The target is a Nudix hydrolase domain-containing protein from the DPANN group.

Target sequence: MVEKFIDIVDEEDNVTGKATYEEIMDKGLIFRAANVFVFNSKGELFVHKRSRNLSTFPGMYDVKMGGIVDSGESYDEAAVRELKEESRIENIELEFLFTFKFRSSKYKNNRKVYKCVYDGDITLQEEEIEEGRFMTIEETKKLIEEGKVSESAVEVFKEYLRKRKTL

Starting minibinder sequence: MTDEEIVRKIVEKEFPELYPLGRAFGKPKEQGMREGYAFLLKVYRRAKERGELPKNPEKPLYHRWRRLYQ

The two are predicted to dock like this:
């Protein structure tokens, strides 16, 4: 079996080596992830509800696409790949928005956060996503206030709001 | 190989990479393997039914499973 590695990084996002998932989790190492906000041309954000069969954040809403950057993959490549895998959106311009550091008791990653504007149909992955729709930013804020959005999504969304305007 | 055998091989190959993420969410090894198998079998069969299986499905299925812990 070929052992798979993930690039590990420092706080300034310099690659400092490679590690297995086990080492990363055991040693609290920092890895990379990419996130994509999907907006329509009306400025509404695609918000999706996680399947109740998932082991993490079951039945909660998420406001972004994305995932872990593979070893040897760039942030941009991971963002494009994850967006296509989750929503079948491809051949679309991704705008870089900001970097974001996610730090929790479970794991740590540095993220690049992107957006795209997409007005077509979004194909849901029924095994992962129960439903999804475009929502206004104010509707999304209400979901957060109601405690219906996953912790990871809340943190990156709050950073998005902060970057757009003073909180 | 049956659908079940294909997916079981994928789960067995990739679980060592994915278990640490599930562990962070309190999932025991055996339960994590069972849930990963059940999830991936559904994904595999649906893609096959729709004619959407890539020639080499291992990596796309690994990514779908990995995404559950994110």
């Amino acid at each position: 079996m070929v052992e798979k590695f993930i690039d590990i990084v420092d706080e300034e996002d310099n690659v400092t080596g490679k590690a297995t998932y086990e080492e990363i989790m055991d040693k609290g190492l920092i890895f990379r992830a990419a996130n994509v906000f999907v907006f329509n041309s009306k400025g509404e954000l695609f918000v999706h509800k996680r399947s109740r069969n998932l082991s993490t954040f079951p039945g909660m809403y998420d406001v972004k696409m994305g995932g872990i950057v593979d070893s040897g993959e760039s942030y941009d490549e991971a963002a494009v790949r994850e967006l296509k895998e989750e929503s079948r959106i491809e051949n679309i311009e991704l705008e870089f928005l900001f970097t974001f550091k996610f730090r929790s008791s479970k794991y740590k990653n540095n993220r690049k956060v992107y957006k795209c504007v997409y007005d077509g149909d979004i194909t849901l992955q029924e095994e992962e996503i129960e439903e999804g729709r475009f929502m206004t930013i104010e509707e999304t804020k209400k979901l957060i206030e109601e405690g219906k959005v996953s912790e990871s999504a809340v943190e990156v969304f709050k950073e998005y709001l902060r970057k757009r305007k003073t909180l | 190989m049956t659908d079940e055998e294909i997916v079981r091989k994928i789960v067995e190959k990739e679980f060592p990479e994915l278990y640490p993420l599930g562990r962070a969410f309190g999932k025991p090894k055996e339960q994590g393997m069972r849930e990963g198998y059940a999830f991936l079998l559904k994904v595999y069969r649906r893609a096959k039914e729709r004619g959407e299986l890539p020639k080499n499905p291992e990596k796309p299925l690994y990514h779908r499973w990995r995404r559950l812990y994110q």

All structures and effects on binding described here come from computational prediction, not laboratory measurement.

Problem: The starting binder cannot be placed reliably on the target, so its Phe25, Pro60 and Leu68 have no known partners. Is F25Y+P60Y+L68N expected to increase affinity?

Solution: Yes, an increase is expected, and these edits carry forward. The binder now settles with Tyr60 against target Glu85. Tyr25 grazes target Ser55, while Asn68 brushes the target's Arg50 and Leu54 to Thr56. More polar side chains may suit these largely polar surroundings, though no single edit can take credit.

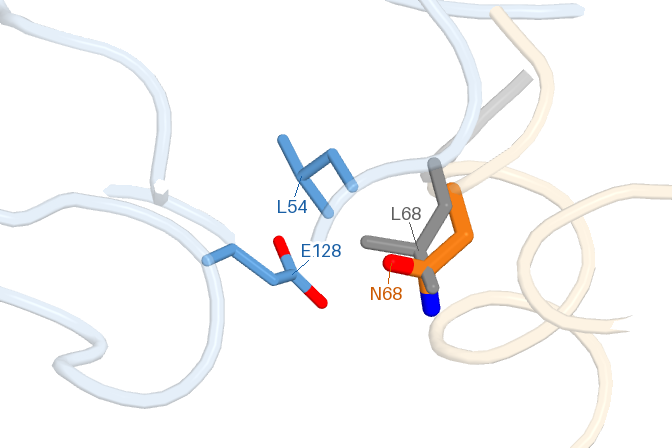
L68N near target Leu54 and Glu128, with the old side chain gray, the new one orange and target residues blue. Throughout, dashed lines are the polar contacts of just the one model drawn; only those that persist from model to model count as bonds in the text.

Problem: Binder Glu17 forms a salt bridge with target Lys4, while Gly22 and Asn68 lightly touch the target loop around Ser55. How does E17I+G22A+N68F compare with the best design so far?

Solution: It probably underperforms, and its placement becomes uncertain. Isoleucine cannot pair with a charge, so leaving target Lys4 without an acidic partner may contribute.

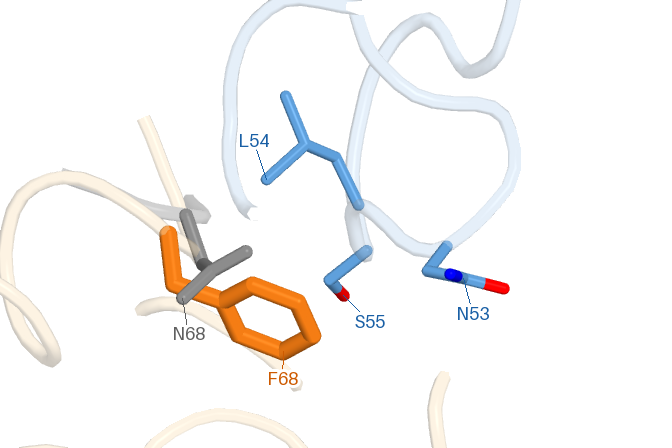
N68F beside target Asn53, Leu54 and Ser55.

Problem: In the binder's first helix, Pro16 skims target Lys4 and Leu21 has no regular partner. Arg66, in the third, pairs with target Asp70 and hydrogen-bonds to the backbone of target Ile68. Would P16K+L21A+R66Y disrupt binding?

Solution: Yes, binding is predicted to suffer, and no clear arrangement emerges. Tyrosine would ease Arg66's repulsion with target Arg81, but giving up the salt bridge may cost more.

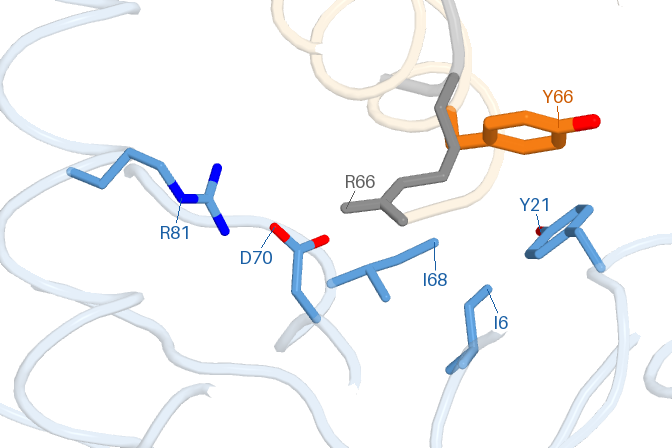
R66Y among target Tyr21, Ile68, Asp70 and Arg81.

Problem: Binder Arg46 and Arg64 form salt bridges along the target's Glu126 to Glu128 loop. Binder Tyr62 rests on target Val2 and Lys4, and Leu21 is unengaged. Will L21Y+R46H+Y62R+R64Y let the binder engage more strongly?

Solution: No, much less strongly by prediction, with no dependable fit. The likely trouble is electrostatic: two positive charges leave an acidic loop, and another arrives near target Lys4.

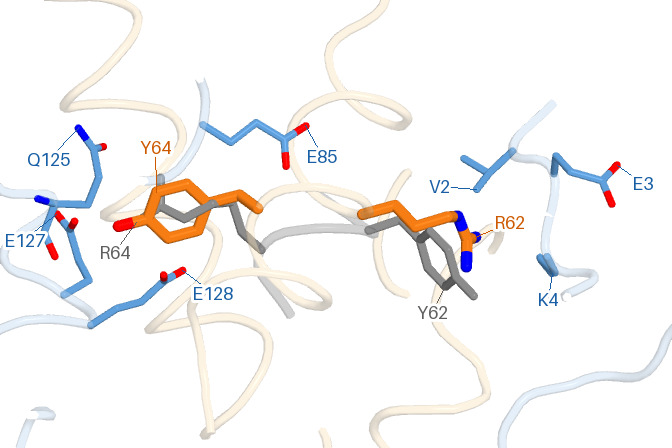
R64Y and Y62R overlaid on the earlier design's pose, near target Val2, Lys4, Glu127 and Glu128.

Problem: Binder Lys13 makes no consistent contact, Asn68 brushes the loop around target Ser55, and Tyr69 leans on target Tyr21. Could K13V+N68D+Y69K weaken the interaction?

Solution: Yes, it likely weakens it, and the binder's position is unresolved. Two new charges replace neutral contacting groups, but the old contacts are too modest to explain the result clearly.

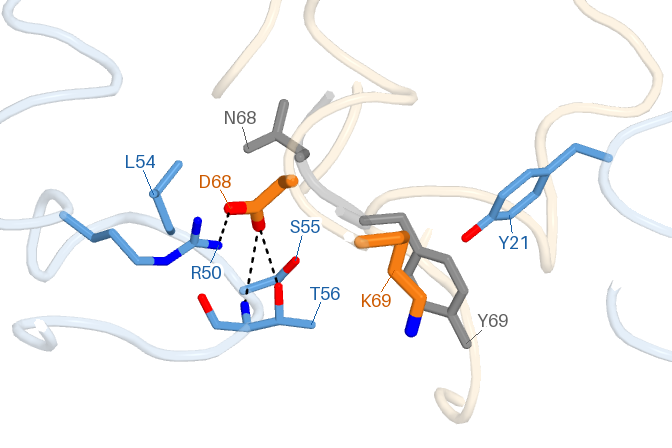
N68D and Y69K near target Tyr21, Arg50, Ser55 and Thr56.

Problem: Binder Glu14 hydrogen-bonds to target Val2 and Lys4, Arg23 has no stable partner, and Arg66 holds target Ile68 and Asp70. Where does E14W+R23F+R66Y stand relative to the best design so far?

Solution: Behind it, according to the prediction, and without a trustworthy placement. Three charged side chains become aromatic at once. This second setback involving R66Y suggests that the arginine matters, without isolating it.

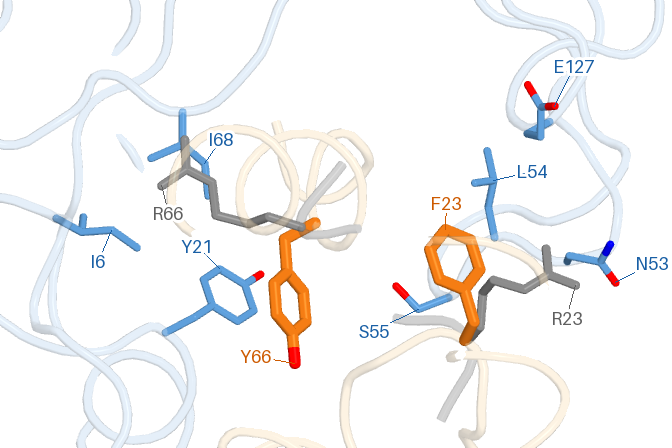
R66Y and R23F, with target Tyr21, Ser55, Ile68 and Glu127.

Problem: Binder Gly22 grazes target Ser55, and binder Arg50 hydrogen-bonds to the backbone of target Leu124. Arg64 bonds to target Gln125, Glu127 and Glu128. Is G22K+R50I+R64I expected to raise affinity?

Solution: No; a decrease is expected, and the complex is poorly defined. Isoleucine side chains offer neither charge nor hydrogen bonds, so they probably suit this acidic stretch badly.

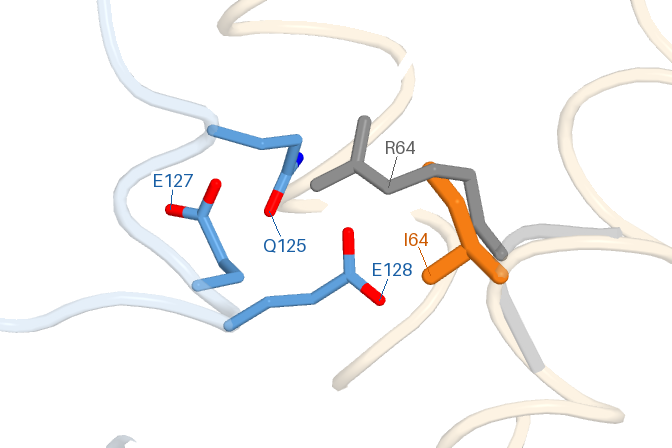
R64I beside target Gln125, Glu127 and Glu128.

Problem: Binder Tyr25 just reaches target Ser55, binder Arg50 bonds to target Leu124, and Tyr69 lies against target Tyr21. How does Y25M+R50I+Y69E measure up to the best design so far?

Solution: It probably falls short, again with no settled position. Losing the arginine's hydrogen bond may hurt, as may adding negative charge against an already acidic target.

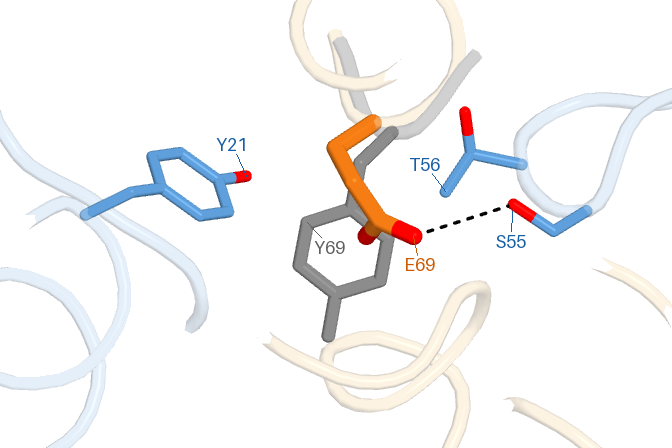
Y69E near target Tyr21, Ser55 and Thr56.

Problem: Binder Lys59 and Arg66 both pair with target Asp70, while Tyr60 lies against target Glu85. Would K59R+Y60R+R66E disrupt binding?

Solution: Yes, severely, the model predicts, and it cannot place the variant reliably. Position 59 stays positive, but Glu66 would face target Asp70 with a like charge. That reversal is a plausible cause, alongside the loss of the Tyr60 ring.

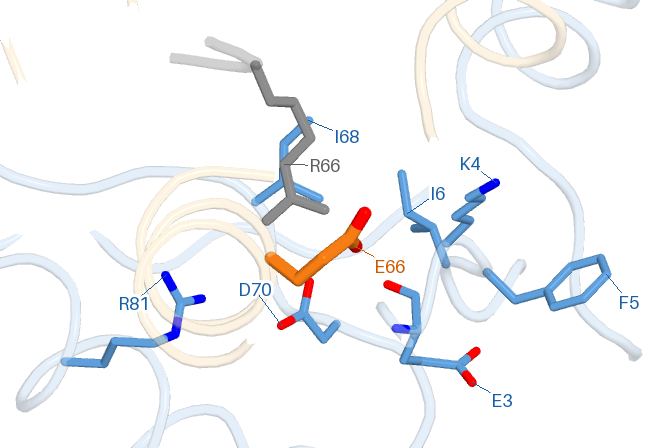
R66E overlaid on the earlier design's pose, near target Ile68, Asp70 and Arg81.

Problem: Binder Lys42 skims target Glu127, and Lys59 bonds to target Glu3 and Asp70. Tyr60 meets target Glu85, and Asn68 brushes the target's Ser55 loop. Will K42A+K59L+Y60P+N68F make the binder hold more strongly?

Solution: No, its predicted hold is far weaker and its placement unclear. Two positive charges disappear, and proline returns to position 60, removing the aromatic contact and possibly altering the third helix.

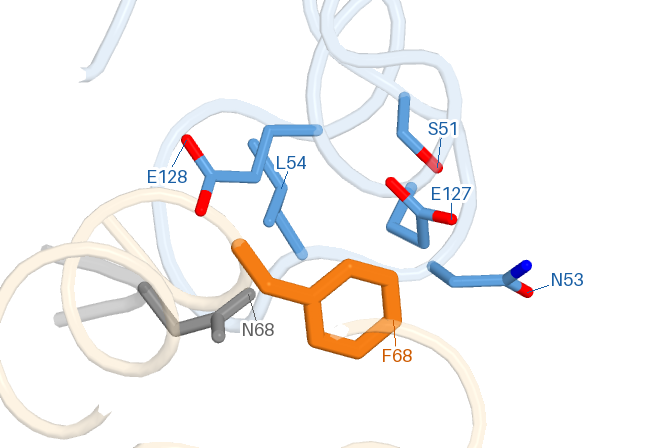
N68F overlaid on the earlier design's pose, near target Asn53, Leu54, Glu127 and Glu128.

Problem: Binder Glu30 has no lasting contact, Asn68 lightly meets the target's Ser55 loop, and Tyr69 rests on target Tyr21. Could E30K+N68F+Y69F weaken the interaction?

Solution: Yes, a weaker interaction is likely, although the binder keeps a defined position. Phe68 nestles against target Leu54 and Ser55, Phe69 stays on target Tyr21, and Lys30 remains free. Elsewhere, binder Glu14 loses its hydrogen bond to target Val2, and Lys59 and His63 leave target Asp70. Other contacts form, including binder Arg64 with target Glu82, so the cause is unclear.

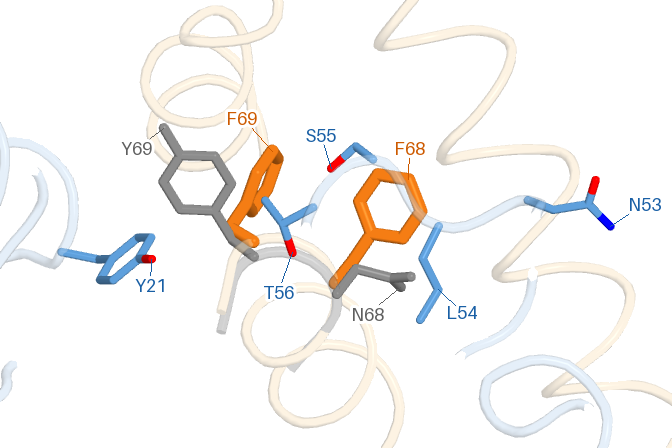
N68F and Y69F beside target Tyr21, Leu54 and Ser55.

Problem: Binder Glu14 bonds to target Val2 and Lys4, Arg46 pairs with target Glu126 and Glu127, and Tyr69 touches target Tyr21. Where does E14Q+R46K+Y69H stand against the best design so far?

Solution: It is predicted to trail. Gln14 merely rests on target Lys4, while His69 hydrogen-bonds to target Tyr21 and Ser55. Lys46 still touches target Glu127 but forms neither salt bridge. Arginine's broad, forked tip may span neighboring glutamates in a way that lysine cannot.

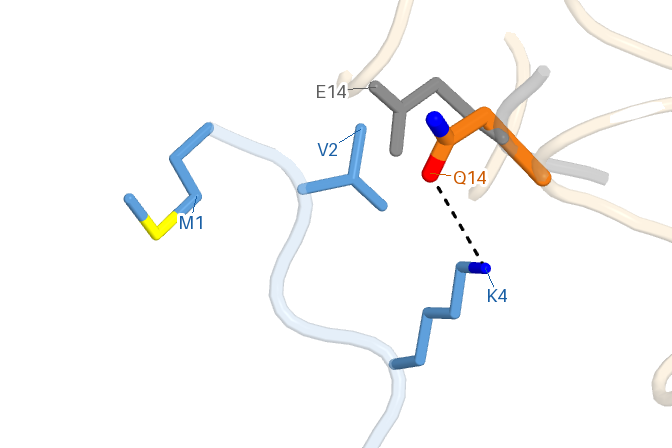
E14Q beside target Met1, Val2 and Lys4.

Problem: Binder Glu14 hydrogen-bonds to target Val2 and Lys4, and Glu17 pairs with that lysine. Lys13 and the loop residue Pro28 have no regular partners. Is K13E+E14D+E17S+P28S expected to increase affinity?

Solution: Yes, a large increase is expected, and this becomes the best design so far. Asp14 takes over the salt bridge to target Lys4, flanked by Ser17 and, loosely, Glu13. Ser28 stays free. Binder Leu18 and Pro20 now meet target Tyr21, and binder Leu21 meets target Met25, while Lys59 leaves target Asp70 and Tyr69 leaves target Tyr21. Moving the negative charge along the helix may let it seat on this hydrophobic patch.

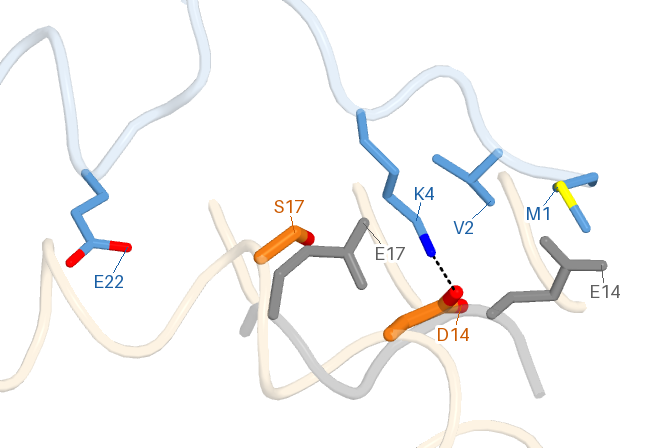
E14D and E17S near target Val2, Lys4 and Glu22.

Problem: Binder Leu18 sits on target Tyr21, Val43 on target Glu127, and Gln70 on target Gly67 and Ile68. Binder Arg67 pairs with target Glu82, Glu85, Glu86 and Glu128. How does L18K+V43L+R67S+Q70D compare with the best design so far?

Solution: It probably performs far worse, and no reliable complex appears. Serine is too short and uncharged to replace arginine in that acidic cluster, and Lys18 puts a charge on a hydrophobic contact. Either could contribute.

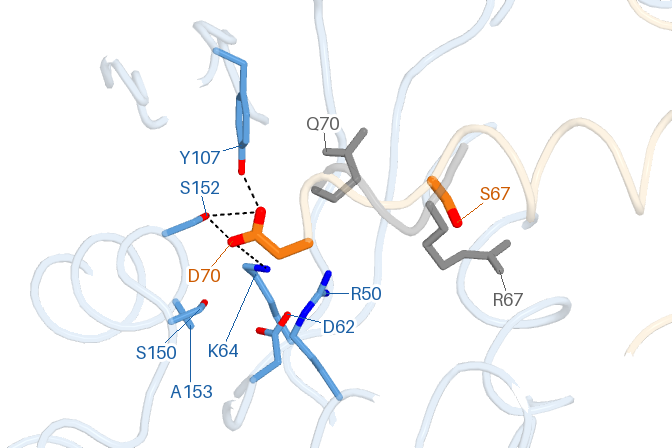
Q70D and R67S, with target Arg50, Asp62, Lys64 and Tyr107.

Problem: Binder Lys9 and Ala47 make no consistent contact, and Tyr69 now lies against target Ser55. Would K9A+A47L+Y69F disrupt binding?

Solution: No, it is predicted to enhance binding, and these edits are kept. Ala9 and Leu47 remain unengaged, and Phe69 only grazes target Ser55 and Thr56. Elsewhere, binder Glu13 pairs with target Lys4, Arg46 bonds to target Gln125, and Tyr60 regains target Glu85. Arg64 gives up target Gln125 and Glu127, while Arg67 escapes repulsion from target Arg81. The benefit may be indirect, since alanine and leucine both favor helices. Y69F also appeared in an earlier setback, so it earns no separate credit.

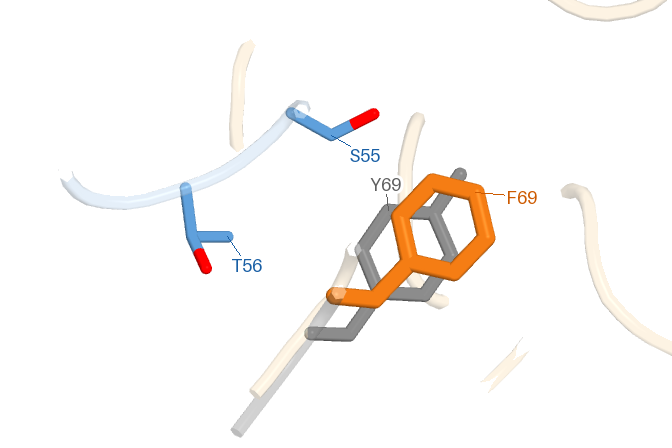
Y69F beside target Ser55 and Thr56.

Problem: Binder Glu13 pairs with target Lys4, Pro20 rests on target Tyr21 and Glu22, and Leu21 on target Tyr21 and Met25. Will E13M+P20K+L21A let the binder engage more strongly?

Solution: No, the computed engagement is much weaker. Met13 contacts target Val2 and Lys4, and Lys20 pairs with target Asp26, but Ala21 only skims target Tyr21 and Thr56. Binder Asp14 and Ser17 lose target Lys4, and Leu18 loses target Tyr21. The helix seems to shift, and one new salt bridge apparently cannot repay those losses.

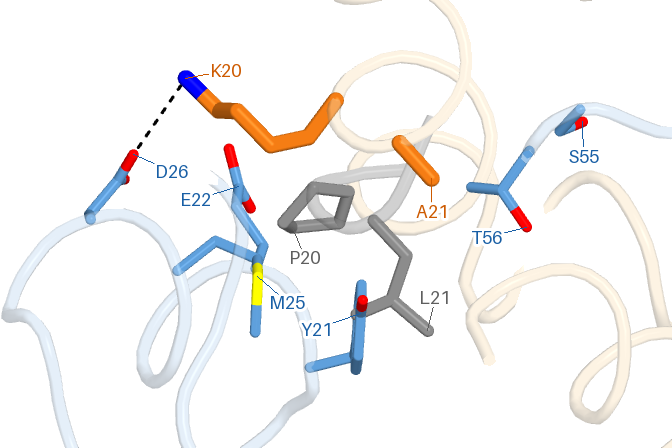
P20K and L21A near target Tyr21, Glu22, Met25 and Asp26.

Problem: Binder Leu18 touches target Tyr21, Lys27 touches target Ser55 from a loop, and Glu58 touches target Val2. Could L18M+K27P+E58R weaken the interaction?

Solution: Yes, it likely weakens it greatly. Met18 and Pro27 find no stable partners, and Arg58 hardly reaches target Val2. Binder Glu13, Asp14 and Ser17 all lose target Lys4, with Ser17 meeting target Thr20 instead. As in the previous variant, the first helix appears to slip from its anchors.

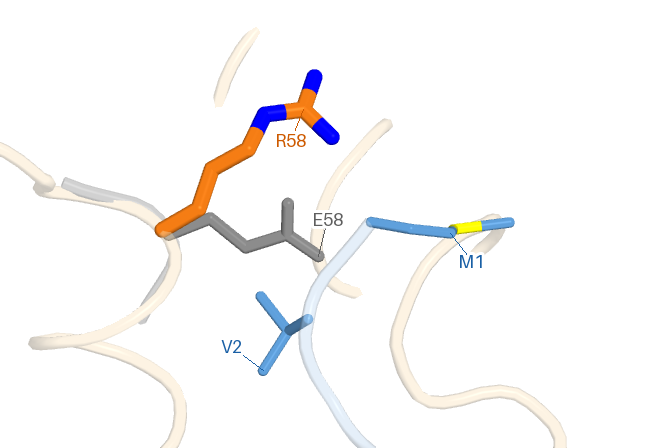
E58R beside target Met1 and Val2.

Problem: Binder Tyr25 lies on target Thr56 and Lys106, and Val43 on target Glu127. Arg64 pairs with target Glu82, Glu85, Glu86 and Glu128, and Arg67 with target Asp62 and Glu86. Where does Y25D+V43T+R64Y+R67Y stand relative to the best design so far?

Solution: Far behind in predicted binding, with its position undetermined. Neutral tyrosines cannot form the arginines' salt bridges, which probably leaves the target's acidic cluster uncompensated.

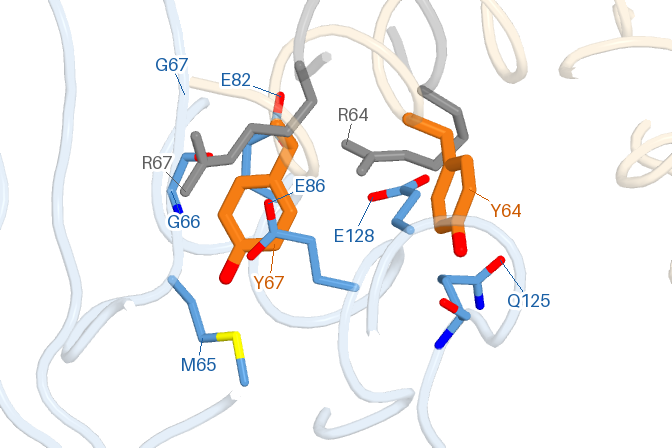
R67Y and R64Y overlaid on the earlier design's pose, near target Gly66, Glu82, Glu86 and Glu128.

The best design overall combines F25Y+P60Y+L68N, K13E+E14D+E17S+P28S and K9A+A47L+Y69F. It is predicted to bind far better than the start, through a well-defined interface.

Final sequence: MTDEEIVRAIVEEDFPSLYPLGRAYGKSKEQGMREGYAFLLKVYRRLKERGELPKNPEKYLYHRWRRNFQ

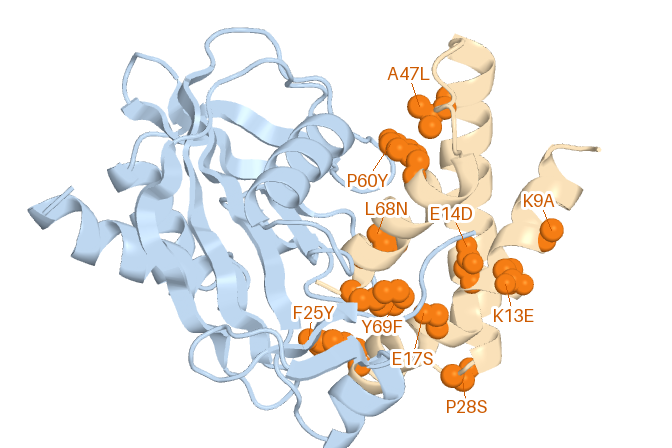
The whole final complex, with the target pale blue, the binder pale orange and side chains that differ from the start as orange spheres.

Because edits always come in groups, preferences at single positions are inferences. The predictions favor arginines facing the target's acidic surface: binder Arg46 and Arg50 at the Glu126 and Glu127 loop, Arg64 among Glu82, Glu85, Glu86 and Glu128, Arg66 at Asp70, and Arg67 at Asp62 and Glu86. Beside them, binder Tyr60 and His63 supply rings that can hydrogen-bond around target Glu85 and its neighbors.

On the binder's first helix, the predictions favor acids at 13 and 14 for target Lys4, with a small polar residue at 17. They also favor nonpolar Leu18, Pro20 and Leu21 over the target's Tyr21 and Met25 patch, and Tyr25 against target Thr56 and Lys106. At binder position 68, asparagine is preferred to the alternatives tried.

The predictions argue against neutralizing or reversing the interface arginines, or even swapping Arg46 for lysine. They also disfavor shrinking or charging the nonpolar contacts, and any new contact that comes at the price of the first helix's hold on target Lys4 and Tyr21.